A binder at this site had to satisfy several kinds of chemistry at once: the backbone hydrogen-bonding groups of an exposed strand, the nonpolar side chains of adjacent helices, and the charges scattered around them. The target was a GmrSD restriction endonucleases C-terminal domain-containing protein from Micrococcaceae.

Target sequence, possibly a single domain: MGRSEPAPWQDDTYASEVQIDHTVPVHEAWGSGARYWSQARRVAFYNDLGDTRTLSAQTSALNSAKQASGPETWMPPKNRCAYIGQWVAVKIRWGLRVDSKEKAALIRYADSCPNVTLTVTRA

Starting minibinder, 73 residues: VPDNVVRLPLRTLRARDREVRRLMREASPEARRVLERRFARSRGPLGLVIELEGERRPGESFEDVLRRLAREE

Computed backbone of the complex, before any changes:
Amino acid sequence: MGRSEPAPWQDDTYASEVQIDHTVPVHEAWGSGARYWSQARRVAFYNDLGDTRTLSAQTSALNSAKQASGPETWMPPKNRCAYIGQWVAVKIRWGLRVDSKEKAALIRYADSCPNVTLTVTRA
Amino acid sequence: VPDNVVRLPLRTLRARDREVRRLMREASPEARRVLERRFARSRGPLGLVIELEGERRPGESFEDVLRRLAREE
């Protein structure tokens, strides 16, 4: 997630085509345990600037294609290993549940990725 | 390393999930109930791997951690 972006009058993917959104969608988090959190904890997740993987800049097209999907139903066209790592890191940070289909997808994709070590501070 | 920091090599997910599932199958009924209560609704299977890694002391296996946590409950 970037704090600043190139000037919006420049072409391509600047301000008008970029949205800040959750790597693990809020709807997915709700079903993964967030519905049982205090309201304060849910607000902290929504506004989490303490880990750059929680909120990221995404093009409008990519964000629309992703919606609330998990890796078992949708994967980005590029940087899949980074995406998988970010997804896992956010689930660790917030203690979110991972169902069996989602887990199978994460494991399958991770097997074909570089063995980077995720370092995650729990929220 | 702070207690709330987890380190997890990405390619180990399959092996760690398999190991934790085996240990949970082999746990005594009492130990399993304690561990399920501690980790259930707020963590999934992957979360359990991560929680146990965060609880592990130098030199402990996952089996050692599970036994220790079950005794403390």

Nothing was measured experimentally; all structures and binding effects were computational predictions. Each mutant was made from, and compared with, the best sequence so far, called the working design.

## Mutant 1: N4F/V6N/L46F

Binder N4 and V6 paired with the backbone of target R122 and V120, respectively. V6 also touched target I92 and R122, while L46 rested on target V98. When N4F/V6N/L46F was introduced, predicted binding was greatly weakened. No reliable placement emerged, so the cause remained uncertain, although a polar residue at position 6 may have suited its neighbours poorly.

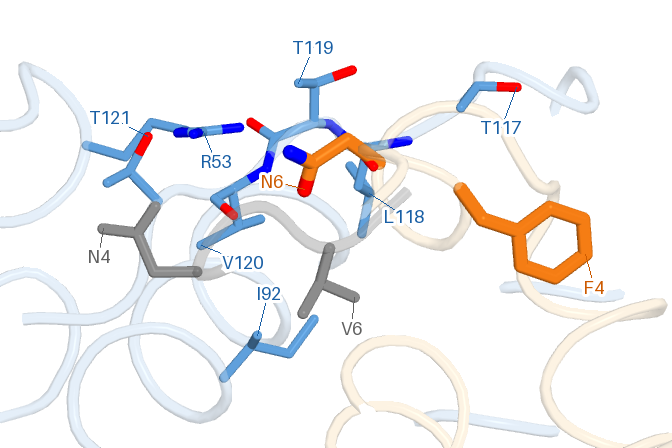
V6N and N4F overlaid on the earlier pose near target I92 and V120, with old side chains gray, new ones orange and target residues blue. In every panel, a dashed line is a polar contact in that particular model; the text follows the consensus of the predictions, so the two can differ.

## Mutant 2: L10F

Binder L10 lay against target A110 and V116, its backbone bonding to N115 and V116. The computed consequence of L10F was a large loss of binding. The complex could not be modelled with confidence; the rigid ring was perhaps too bulky here.

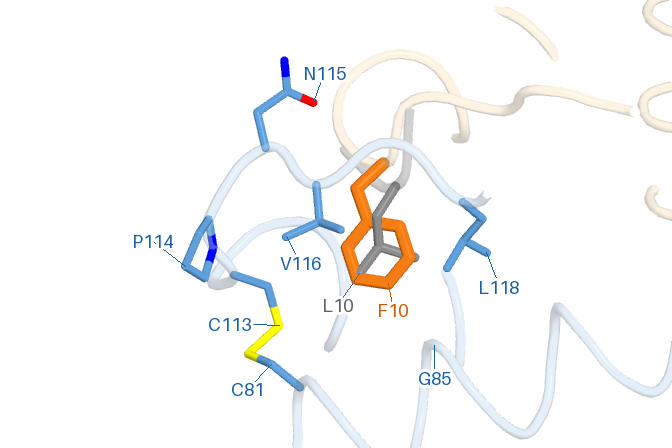
L10F near target C113, V116 and L118.

## Mutant 3: V5W/G44W/P45V

Binder V5 grazed target T119 to T121, G44 grazed target R97 and V98, and P45 brushed target V98 and K103. Had V5W/G44W/P45V been adopted, the target would be expected to be held more weakly. W5 met target T119 and W44 met target D99 and S100, while V45 remained peripheral. These added contacts did not explain the decline.

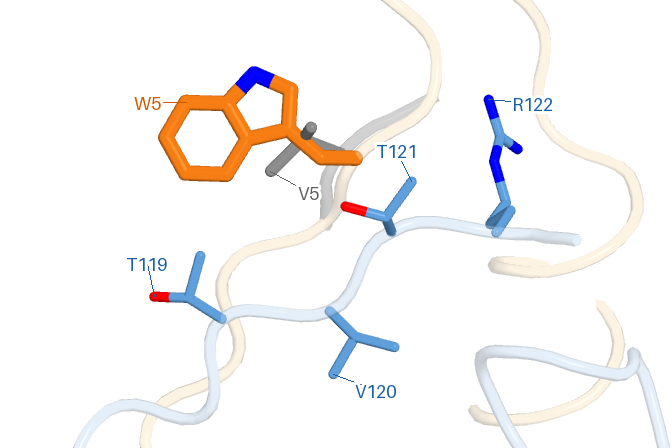
V5W beside target T119 to R122.

## Mutant 4: L8Y/L10M/L46T

Binder L8 paired with the backbone of target L118, while L10 touched target A110 and V116, and L46 target V98. The sequence containing L8Y/L10M/L46T was predicted to bind more loosely. Y8 and M10 both reached target V88 and L118, Y8 also met I92, and binder L13 gained target L106 and I107. However, T46 touched target S100 in place of V98. The new packing may not have repaid the lost leucine contacts.

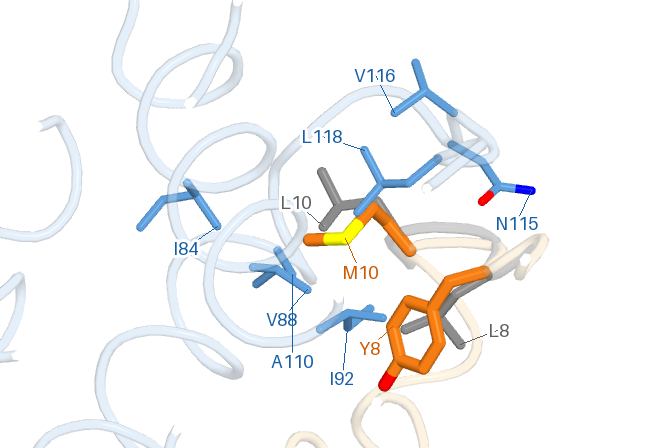
L10M and L8Y near target V88, I92 and L118.

## Mutant 5: R7D/R11N/D17T

Binder R7 hydrogen-bonded to target T119, R11 bonded to target C113 and N115, and D17 formed a salt bridge with target K103. Introducing R7D/R11N/D17T sharply weakened modelled binding. No trustworthy pose resulted, plausibly because several polar anchors were altered together.

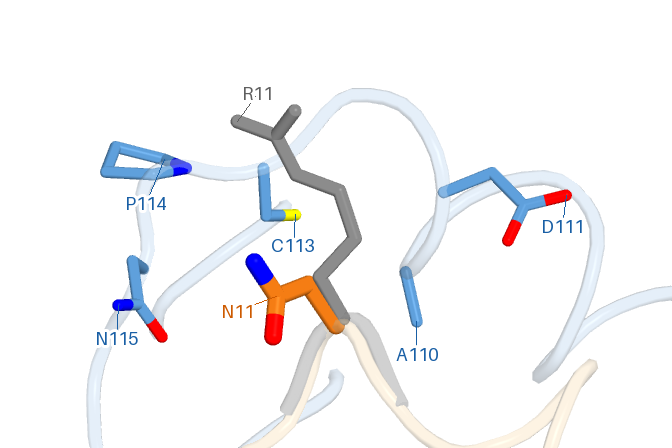
R11N near target D111, C113 and N115.

## Mutant 6: D17Y/R21E/S42V

Binder D17 touched target K103 and I107, R21 placed a like charge near that lysine, and S42 skimmed target R97. For D17Y/R21E/S42V, the predicted result was a gain in binding, and this mutant became the working design.

Y17 lay against target K103 and I107, and E21 took over the salt bridge, while V42 made no lasting contact. Binder L13 gained target L106 and I107, and I50 gained target R122. Replacing repulsion with attraction and adding an aromatic surface probably helped, though the contributions were not separated.

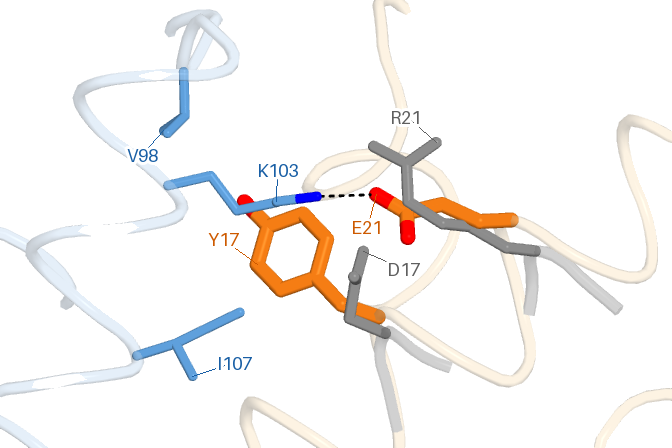
D17Y and R21E near target K103 and I107.

## Mutant 7: G44D

Binder G44, in a loop, now had no persistent target contact. With G44D adopted, the target was expected to be held more tightly, and the substitution was carried forward. D44 leaned on target R97 and hydrogen-bonded to the backbone of V98, probably fastening the two loops together.

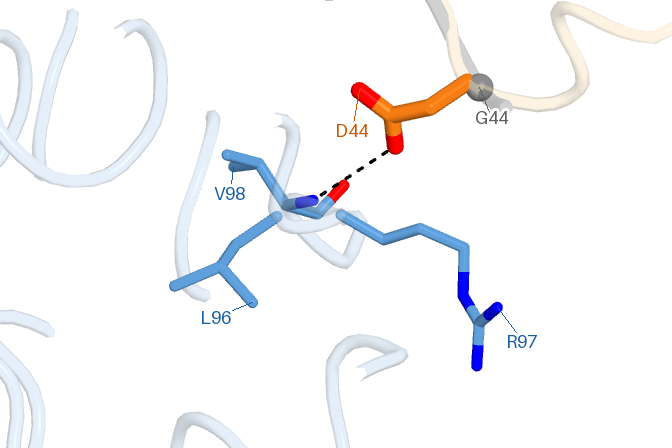
G44D beside target L96, R97 and V98.

## Mutant 8: A15S/A31V/F39W

Binder A15, in the first helix, and A31 and F39, in the second, made no stable contact with the target. The sequence containing A15S/A31V/F39W bound more tightly in the prediction and became the working design. The new residues likewise lacked steady target contacts, leaving the gain unexplained.

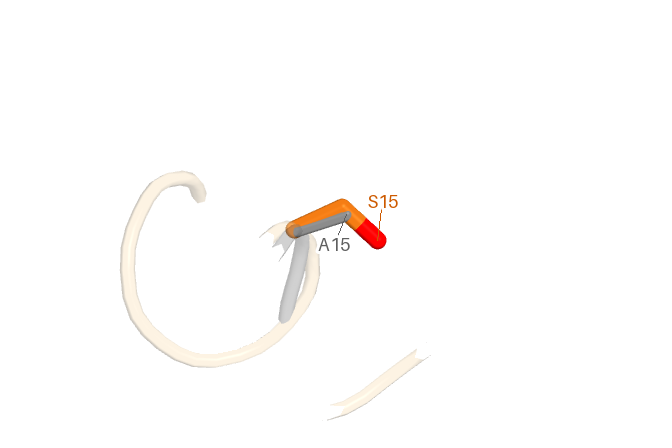
A15S, with no target residue close enough to be drawn.

## Mutant 9: L8F/R11V/D44S

Binder L8, R11 and D44 bonded to the target backbone at L118, C113 and V98, respectively. When L8F/R11V/D44S entered the working design, predicted binding fell steeply. F8 preserved the strand pairing, but the other two bonds disappeared, as did that from binder L10 to target N115. These losses apparently outweighed new packing of L10 against target I84 and V88.

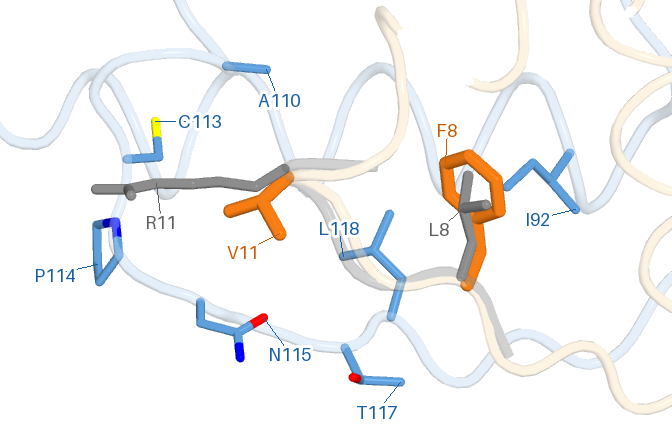
R11V and L8F near target C113, N115 and L118.

## Mutant 10: Y17A

Binder Y17 covered target K103 and I107. The modelled effect of Y17A on complex formation was a large loss. Alanine scarcely reached I107, and although binder L46 gained target K103, L13 lost its contacts and D44 left target R97. The ring thus seemed to support neighbouring interactions as well as its own.

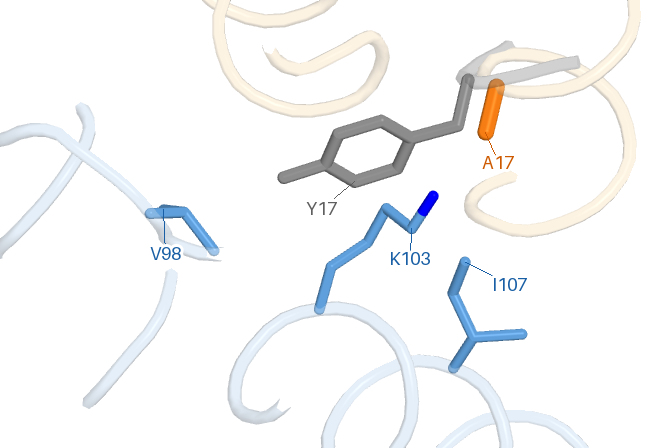
Y17A near target K103 and I107.

## Mutant 11: L8M

Binder L8 contributed a backbone bond to target L118. Were L8M adopted, a weaker hold on the target would be expected. Methionine kept that bond and added packing against target I92, so the contacts did not account for the result.

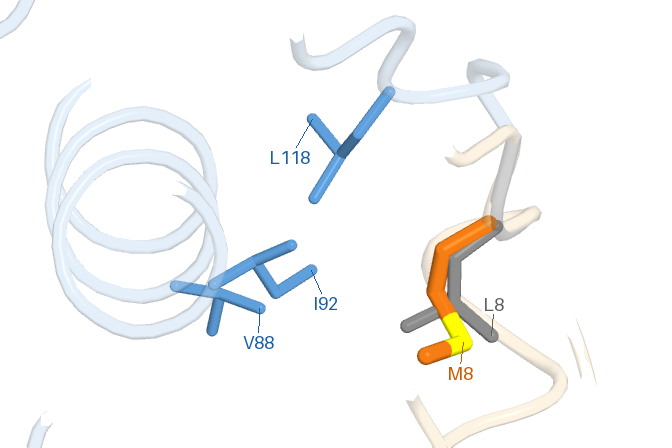
L8M near target V88, I92 and L118.

## Mutant 12: L46Q

Binder L46, in the third helix, sat against target V98. The sequence containing L46Q was computed to bind far more loosely. Glutamine still touched V98, and binder L8 gained target I92, but D44 lost its hydrogen bond. Placing an amide against a nonpolar surface probably carried a desolvation cost and disturbed the adjoining loop.

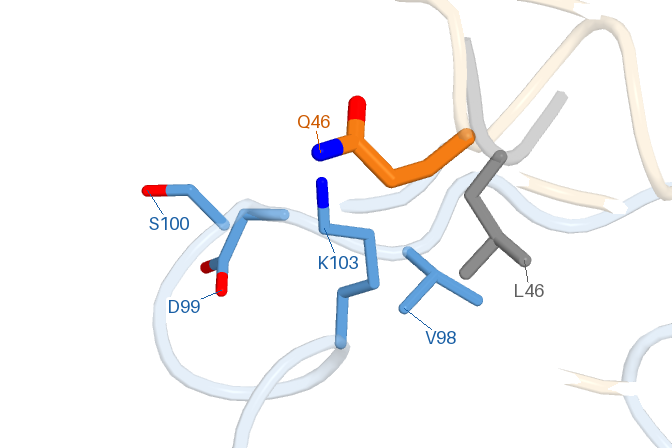
L46Q near target V98 and K103, with the old binder overlaid on the new pose.

## Mutant 13: Y17R/E21K/A70E

Binder Y17 and E21 both engaged target K103, whereas A70 had no regular partner on the target. Introducing Y17R/E21K/A70E greatly weakened predicted binding. R17 brought positive charge beside K103, neither K21 nor E70 held a contact, and binder L13 lost its packing. Repulsion and removal of the ring likely outweighed a new salt bridge from binder D44 to K103.

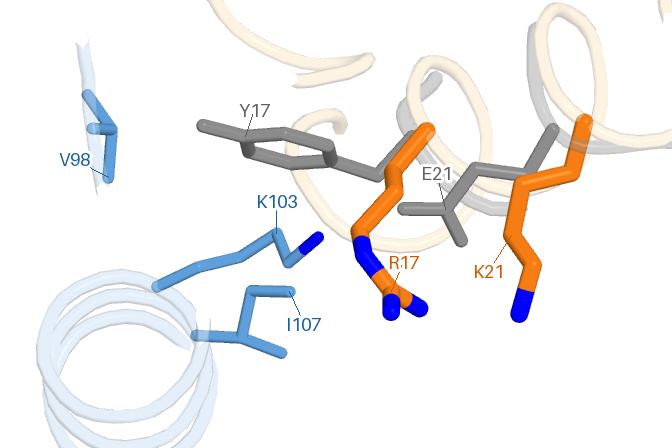
Y17R and E21K near target K103 and I107.

## Mutant 14: D44Q

Binder D44 touched target R97 and bonded to the V98 backbone. The predicted consequence of D44Q was a loss of binding. Glutamine retained the R97 contact without the bond, and binder L46 lost target V98, suggesting that the longer, neutral side chain anchored this region less well.

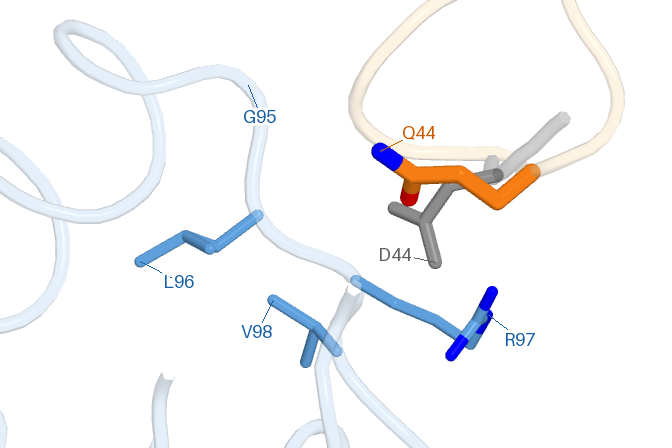
D44Q beside target G95 to V98.

## Mutant 15: R7E/L10Q/R11K

Binder R7 touched target T117, L10 lay on target A110 and V116, and R11 bonded to target C113 and N115. Had R7E/L10Q/R11K been adopted, the modelled hold on the target would have been far weaker. E7 shifted to target T119, and K11 kept the arginine's bonds while adding one to target D111. Q10 retained only its backbone pairing, and binder N4 and L46 each lost an interaction. Lost nonpolar packing at position 10 was a plausible cause, but was not isolated.

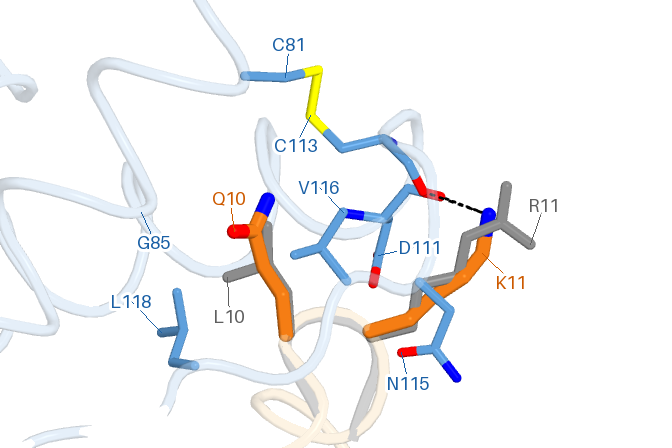
L10Q and R11K near target D111, C113, N115 and V116.

## Mutant 16: D44N

Binder D44 rested on target R97 and offered its carboxylate to the V98 backbone. The sequence containing D44N was predicted to bind more loosely. Asparagine kept the packing but lost the hydrogen bond despite its similar size, pointing to the carboxylate as the better acceptor.

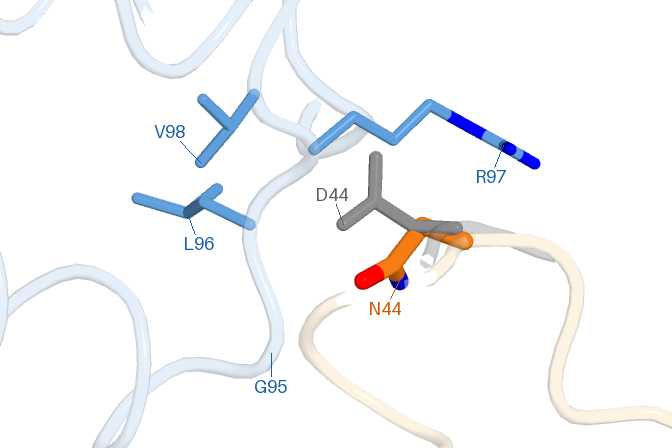
D44N beside target G95 to V98.

## What the predictions favored

The best design carried A15S/D17Y/R21E/A31V/F39W/S42V/G44D. Its interface was modelled confidently, and its predicted binding was far better than at the start.

Final sequence: VPDNVVRLPLRTLRSRYREVERLMREASPEVRRVLERRWARVRDPLGLVIELEGERRPGESFEDVLRRLAREE

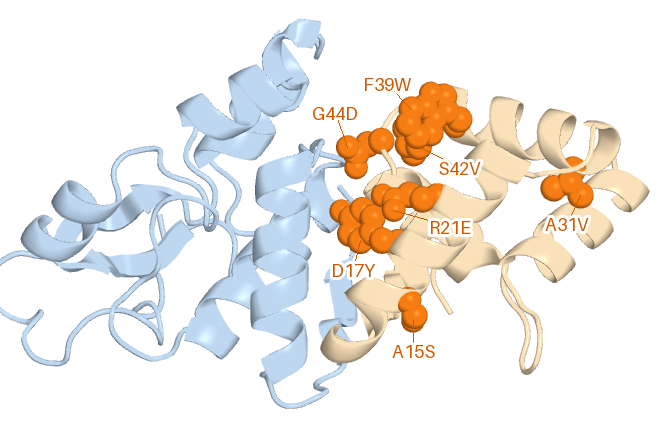
The final complex, with the target pale blue, the binder pale orange and side chains that differ from the start as orange spheres.

The predictions favored backbone pairing of binder positions 4, 6, 8 and 10 along target V116 to R122, with leucine retained at 8 and 10 and a long hydrogen-bond donor at 11. Against the target helix bearing K103 and I107, they favored an aromatic residue at binder position 17, supported by L13, and an acid at 21. Around target V98, the preferred binder residues were aspartate at 44 and nonpolar leucine at 46. Binder I50 and the salt bridges from R14 and E51 to target D111 and R122 completed the interface but were never varied.

The changes to avoid, by these predictions, were truncation at 17, phenylalanine at 10, methionine at 8, amides at 44 and a polar side chain at 46. Positive charge near target K103 also appeared unfavorable, although that evidence came only from combined substitutions.